# Side-chain swaps in a minibinder against fibroblast growth factor

The binder covers a surface of mammalian fibroblast growth factor made of several strands and their neighbouring loops. Exposed hydrophobic side chains lie among polar and charged ones, and a loop near the target's N-terminus extends the site. The binder has 66 residues and meets this surface with three helices.

Target sequence: GGDGGAFPPGHFKDPKRLYCKNGGFFLRIHPDGRVDGVREKSDPHVKLQLQAEERGVVSIKGVCANRYLAMKEDGRLLASKCVTDECFFFERLESNNYNTYRSRKYSSWYVALKRTGQYKLGSKTGPGQKAILFLPMSAKS

Starting binder sequence: QLTPAEERRYREMARSVAERVREAAGGEGPVDQEEVREYLREVIIQRGYQEGNYALAIAMLRRLDQ

Modelled complex:
């Protein structure tokens, strides 16, 4: 059938850094739950674990912070100690070979970073913006 | 085995991925070829899932491993 059982699963076992095209920042999850971006790829808080919840849906956990990225009902990004329904994102590979991460619960809104390195409020995000384009780079080691 | 059109698509994907990896490395110097291979593998797999063309994705993965 068409279940794709013999086709390899997505590659979510290795840690990743999420490079944002808009300004060249890596997504960062702080131990206190704040979310922003930093250009230094050696920063310990840019190491993330993307874990498939189901096909095309991931959670994003800060490895050092041990917190899951969440999008709140007002579009804020923060990282939660507990997995909730706000912690899941549709992961889509776009035609330009960047990924986008769209909130499953607030499904018009994307994970995004501004050119300042601050996160962009989800309610101000949309398709076509550089701010929502991420490259999941290997962070092994 | 890829058709000529599929080989062209594969090469275009590989070029695009190398450019993305170069951008993420700061845009200077030679790209890390192992990092390009790793990311291209992920792109092929993800595109296969999104398009539902598993046979092509498997053929491209074999091409990548050559």
């Amino acid at each position: 059938g068409g279940d794709g059982g013999a086709f390899p699963p997505g590659h979510f076992k290795d840690p990743k850094r999420l490079y944002c095209k808009n300004g060249g920042f890596f997504l960062r999850i702080h131990p206190d739950g704040r979310v922003d971006g930093v250009r230094e790829k050696s920063d310990p808080h840019v190491k993330l674990q993307l874990q498939a919840e189901e096909r095309g849906v991931v959670s994003i956990k800060g490895v050092c912070a041990n917190r899951y990225l969440a999008m709140k009902e007002d579009g804020r990004l923060l990282a939660s100690k507990c997995v909730t329904d706000e912690c899941f994102f549709f992961e889509r590979l776009e035609s330009n070979n960047y990924n986008t991460y769209r909130s499953r619960k607030y499904s018009s809104w994307y994970v995004a970073l501004k050119r300042t390195g601050q996160y962009k409020l989800g309610s101000k995000t949309g398709p076509g913006q550089k701010a929502i384009l991420f490259l999941p780079m290997s962070a092994k080691s | 085995q890829l058709t000529p059109a599929e080989e062209r698509r594969y090469r275009e994907m590989a070029r695009s991925v190398a450019e993305r990896v170069r951008e993420a490395a700061g845009g200077e110097g030679p790209v890390d070829q192992e990092e390009v291979r790793e990311y291209l593998r992920e792109v092929i797999i993800q595109r296969g899932y999104q398009e539902g063309n598993y046979a092509l994705a498997i053929a491209m993965l074999r091409r990548l491993d050559q």

All structures and outcomes are computed rather than measured, with changes in binding reflecting how a model judges each predicted interface. Each mutant is built on the running best and compared with it.

## 1. Position 23

The swap of E to K at position 23, in helix 1, makes the design far less likely to bind, by the model. Binder E23 forms a salt bridge with target K21 and hydrogen bonds with target Y19 and Y98, whereas the mutant cannot be placed reliably on the target. Setting a positive charge beside K21 plausibly turns attraction into repulsion. The starting design remains the running best.

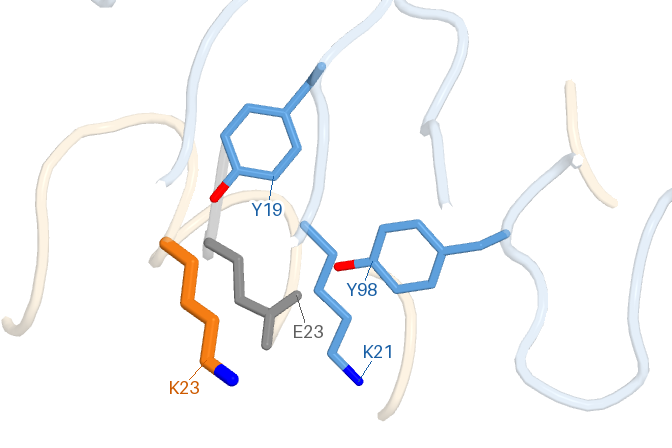
E to K at position 23 near target Y19, K21 and Y98, with the old side chain in gray, the new one in orange and target residues in blue. The close-ups each come from a single predicted structure, whose polar contacts are dashed; the description keeps to bonds found in a majority of the models.

## 2. Positions 16 and 45

With S to H at position 16 and I to E at position 45, predicted binding becomes much less likely, and neither swap is kept. In helix 1, histidine preserves serine's hydrogen bond to target N97. In helix 2, isoleucine rests against target F7 and P8, while glutamate leaves F7 and touches P8 and P9. A charge on this hydrophobic patch is a plausible cause, although the swaps are not separated and hydrogen bonds to target Y19 and the N97 backbone also disappear elsewhere.

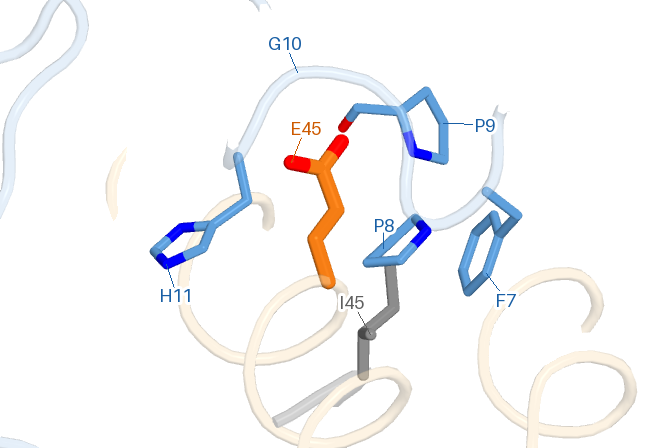
I to E at position 45, beside target F7, P8 and P9.

## 3. Positions 21 and 24

This mutant combines V to L at position 21 with A to Q at position 24, and the model finds it far less likely to bind. Both sit in helix 1. Binder residue 21 only grazes the target before and after, and glutamine keeps alanine's contacts with target Y19 and M137. The backbone hydrogen bond between binder E23 and target Y19 is lost, so the larger side chains may displace a closely fitting helix. The pair is dropped.

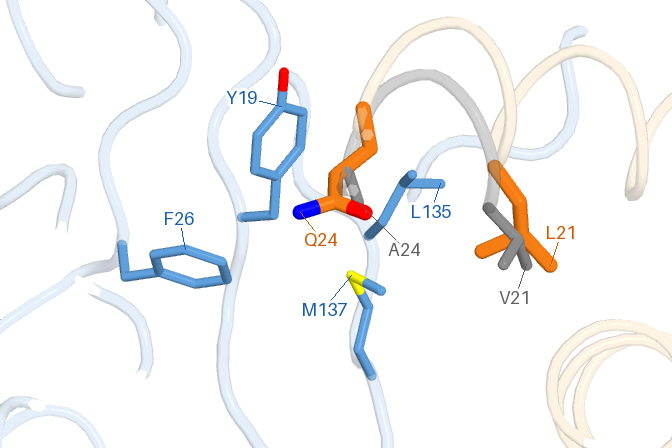
V to L at position 21 and A to Q at position 24, with target Y19, F26, L135 and M137.

## 4. Positions 24 and 49

Swapping A to G at position 24 and Y to F at position 49 sharply lowers the modelled chance of binding, so the starting design stays. No dependable arrangement of the complex emerges. Glycine removes the methyl group that meets target Y19 and M137 and tends to loosen helices. Phenylalanine removes the hydroxyl from a helix 2 tyrosine that hydrogen bonds to the backbone of target P8. Either loss could contribute.

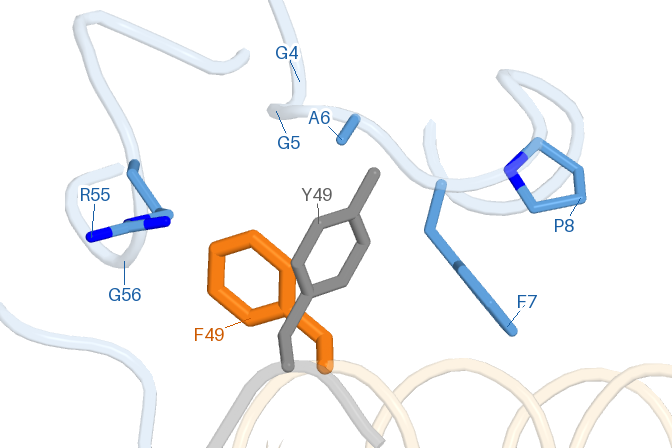
Y to F at position 49, near target F7, P8 and R55.

## 5. Positions 13 and 49

Together, M to L at position 13 and Y to D at position 49 make the design far more likely to bind, by the model. Binder residue 13, in helix 1, only brushes target N97 in either form. Aspartate gives up tyrosine's hydrogen bond to target P8, stays against F7 and R55, and gains a salt bridge and a backbone hydrogen bond with R55. That charge pairing is the most visible gain, but neither swap is tested alone. The mutant becomes the running best.

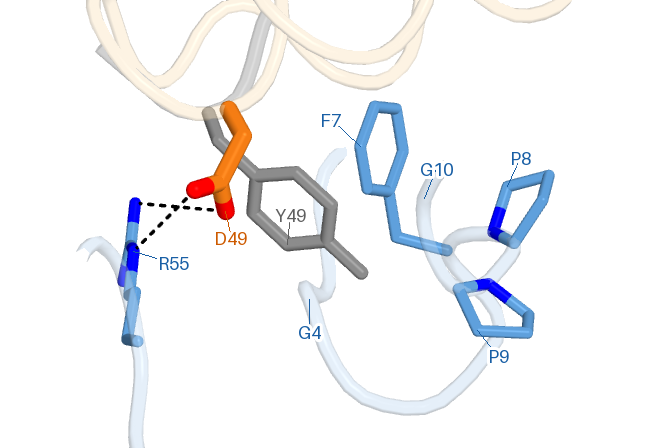
Y to D at position 49, with target F7, P8 and R55.

## 6. Positions 42 and 54

The model rates binding as much less likely after E to T at position 42 and Y to V at position 54, and both are discarded. In helix 2, glutamate's salt bridge to target K16 gives way to a threonine with no lasting contact. In helix 3, valine touches target A6 and F7 but lacks tyrosine's hydrogen bond to R55. Both new residues branch close to the backbone, which suits helices poorly and may matter as much as the lost contacts.

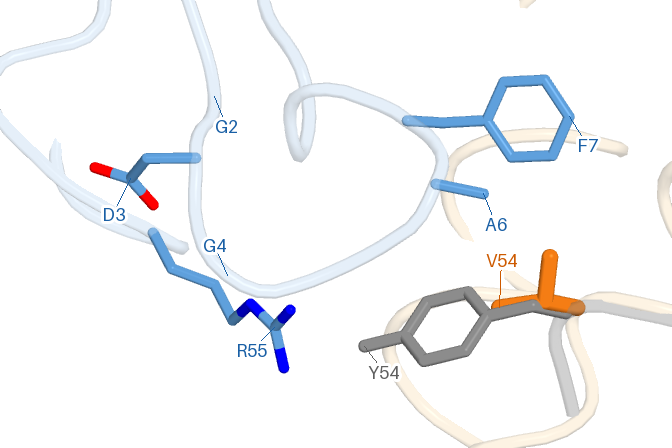
Y to V at position 54, beside target A6, F7 and R55.

## 7. Position 39

A single swap in helix 2, Y to R at position 39, raises the predicted likelihood of binding. Tyrosine lies against target L135, P136 and M137. Arginine retains L135 and P136 and adds a hydrogen bond to target N99. Elsewhere, binder E35 gains a hydrogen bond to the backbone of target S138, and binder E23 gains one to target Y19. Arginine appears to suit this mixed surface because its long stem covers hydrophobic residues while its tip reaches a polar partner. The swap is carried forward.

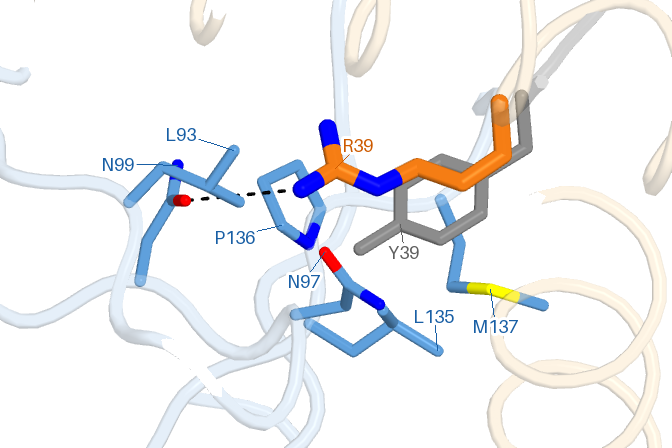
Y to R at position 39, among target N97, N99, L135 and P136.

## 8. Positions 35 and 42

The mutant with E to K at position 35 and E to M at position 42 is predicted to be about as likely to bind as the running best, which stays. In helix 2, lysine keeps contact with target M137, loses S138 and approaches the like charge of R17. Methionine lies against target K16 in place of the salt bridge. That bridge therefore seems dispensable here, though new hydrogen bonds elsewhere, to the backbone of target N97 and E91, may offset the losses.

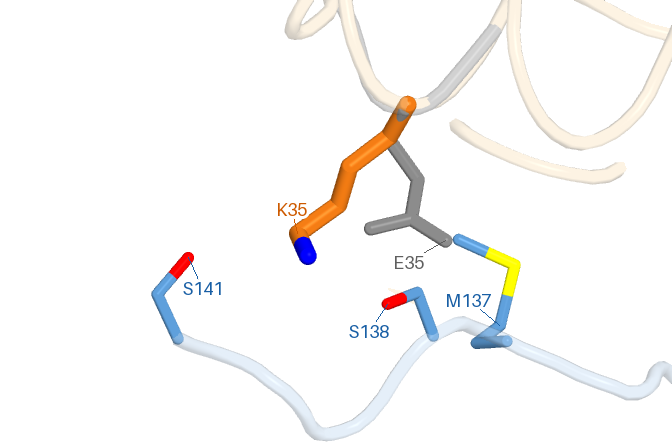
E to K at position 35, near target M137, S138 and S141.

## 9. Position 54

Changing Y to F at position 54 leaves the modelled chance of binding essentially level, and the swap is not adopted. Phenylalanine rests on target R55 without tyrosine's hydrogen bond to it or its contact with target F7. The hydroxyl appears to contribute little.

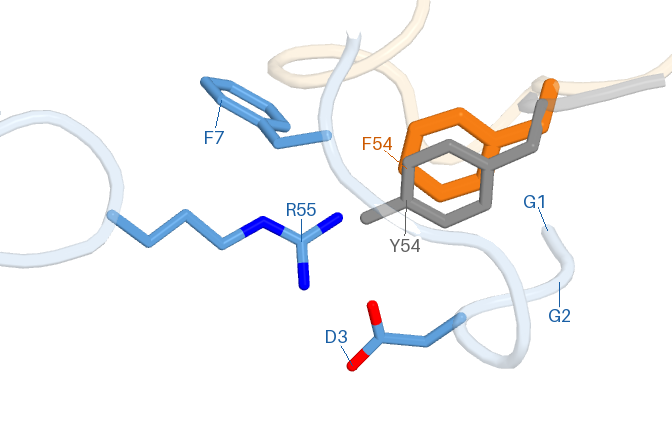
Y to F at position 54, with target F7 and R55.

## 10. Positions 35 and 42

After E to R at position 35 and E to P at position 42, the design is far less likely to bind in the model and is set aside. The two glutamates engage target M137, S138 and K16, but the mutant's placement is too uncertain to assign contacts. Proline lacks the backbone hydrogen that a helix needs, so disruption of helix 2 is a reasonable inference, although arginine may also contribute.

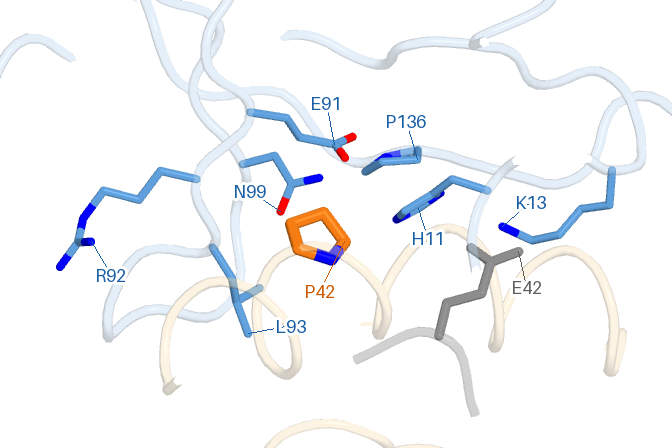
E to P at position 42, with the mutant laid onto the earlier design's pose near target H11, L93, N99 and P136.

## 11. Positions 35 and 46

Pairing E to Q at position 35 with Q to M at position 46 makes binding more likely, by the model. Glutamine preserves glutamate's contacts with target M137 and S138. Further along helix 2, binder Q46 touches only target L93, whereas methionine spreads across E91, R92, L93 and N99. Binder R39 also gains a hydrogen bond to the backbone of target N97. The broader fit of a flexible, nonpolar side chain may explain the gain, though removing the charge at position 35 could help too. Both swaps enter the running best.

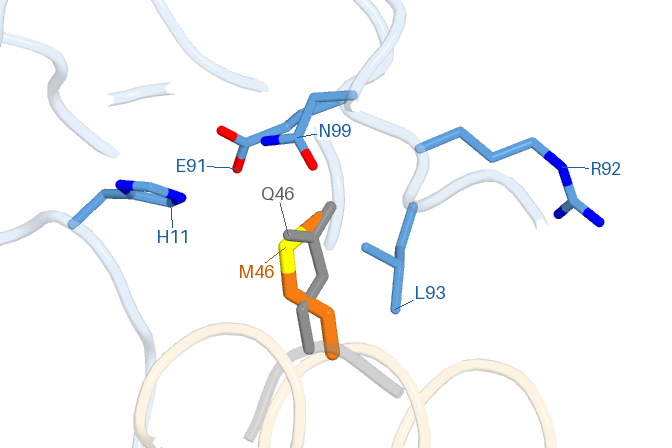
Q to M at position 46, beside target E91, R92, L93 and N99.

## 12. Positions 39 and 42

The predicted chance of binding falls steeply with R to T at position 39 and E to T at position 42, and the running best stands. Binder T39 still touches target L135 but loses P136 and the hydrogen bonds to N97 and N99. Binder T42 scarcely reaches target K16. Threonine is probably too short at one or both sites, and it may also weaken the helix.

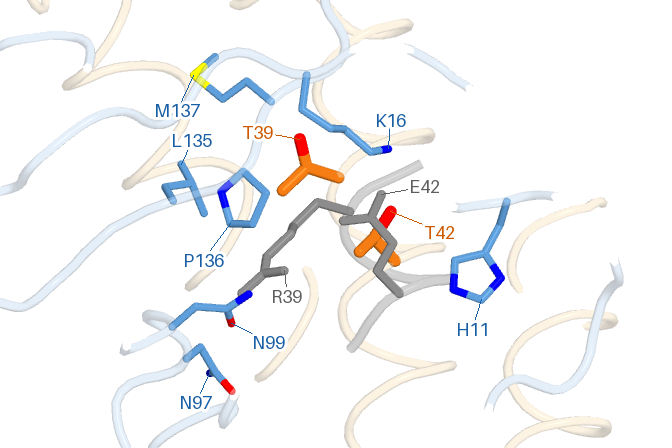
R to T at position 39 and E to T at position 42, with target K16, N97, N99, L135 and P136.

## 13. Positions 13 and 54

Swapping L to R at position 13 and Y to G at position 54 makes no clear difference to the modelled likelihood of binding, and neither is retained. Binder residue 13 stays at the fringe of target N97, while glycine gives up tyrosine's contacts with target F7 and R55. This tolerance suggests that lost contacts at position 54 are not the main problem in mutant 6.

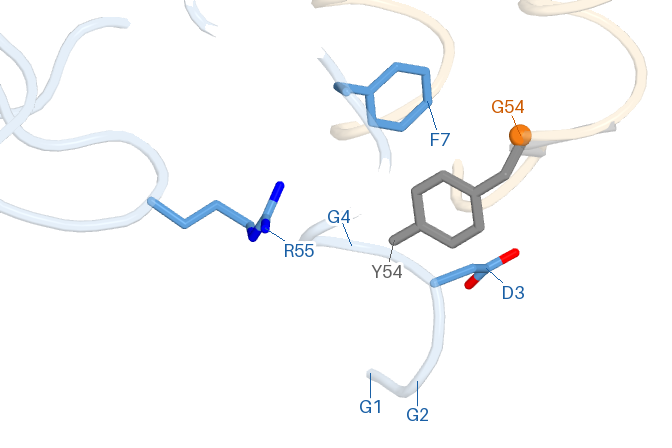
Y to G at position 54, near target F7 and R55.

## 14. Positions 38 and 49

With E to A at position 38 and D to R at position 49, the model finds binding about equally likely, so the running best is unchanged. In helix 2, alanine removes a negative charge near target D14 and makes no stable contact. Arginine loses the salt bridge to target R55, instead touching F7 and P9 and hydrogen bonding to the P8 backbone. Gains and losses may cancel.

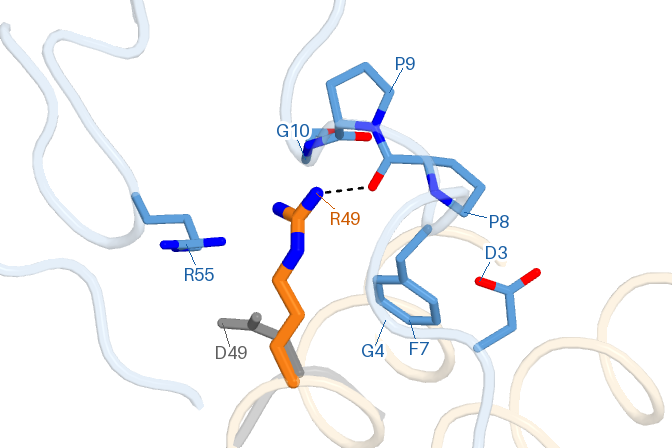
D to R at position 49, among target F7, P8, P9 and R55.

## 15. Positions 13 and 49

The combination of L to I at position 13 and D to Q at position 49 holds the predicted chance of binding steady and is not carried forward. Isoleucine, like leucine, only skims target N97. Glutamine loses the salt bridge but touches target F7 and forms a backbone hydrogen bond with R55. The bridge again appears replaceable, so the contacts do not fully explain the large gain in mutant 5.

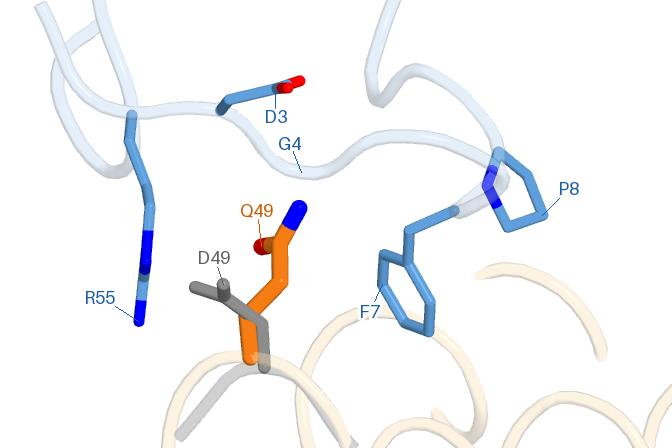
D to Q at position 49, beside target F7, P8 and R55.

## 16. Positions 39 and 45

A mutant carrying R to S at position 39 and I to Y at position 45 is much less likely to bind, by the model, and is not kept. Serine loses the hydrogen bonds to target N97 and N99, leaves L135 and hardly reaches P136. Tyrosine keeps isoleucine's contacts with target F7 and P8 and adds P9. As in mutant 12, the loss of arginine is a likely cause, though tyrosine's bulk cannot be excluded.

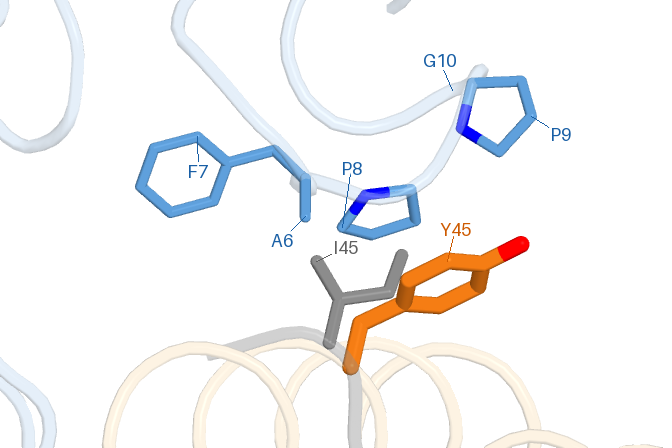
I to Y at position 45, with target F7, P8 and P9.

## The best design and what the target favors

Mutant 11 is the best design overall and is predicted to be far more likely to bind than the start. It carries M to L at position 13, E to Q at position 35, Y to R at position 39, Q to M at position 46 and Y to D at position 49. The model is confident in its interface.

Final binder sequence: QLTPAEERRYRELARSVAERVREAAGGEGPVDQEQVRERLREVIIMRGDQEGNYALAIAMLRRLDQ

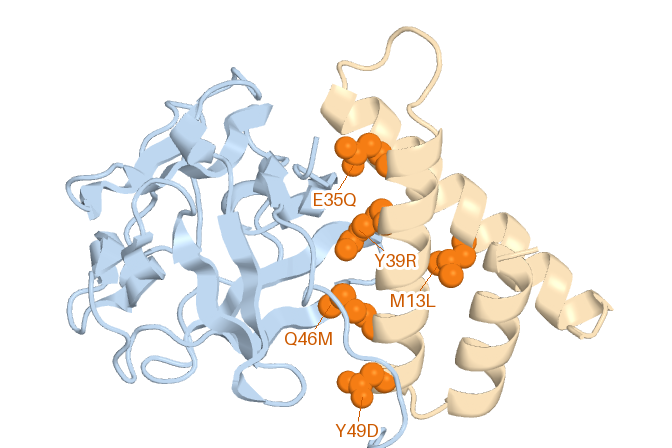
The whole final complex, with the target in pale blue, the binder in pale orange and side chains that differ from the start as orange spheres.

The predictions favor long side chains where helix 2 crosses the target's strands. The clearest case is arginine at binder position 39, which covers target L135 and P136 and hydrogen bonds to N97 and N99. Methionine at position 46, over target L93 and its neighbours, is favored together with glutamine at position 35, beside target M137 and S138.

In helix 1, the model prefers glutamate to lysine at position 23, opposite target K21. Paired swaps also support, less directly, a small alanine at position 24 against target Y19 and M137, and a hydrophobic isoleucine at position 45 against target F7 and P8. Position 42 accepts long, helix-friendly glutamate or methionine beside target K16. Aspartate at position 49 complements target R55, although mutants with glutamine or arginine there fare similarly. Binder positions 13, 38 and 54 appear more permissive.

The predictions argue against reversing the charge at position 23. With the caution that paired swaps require, they also disfavor short residues at position 39, threonine or proline at 42, glutamate or tyrosine at 45, glycine at 24, and added bulk at 21 and 24.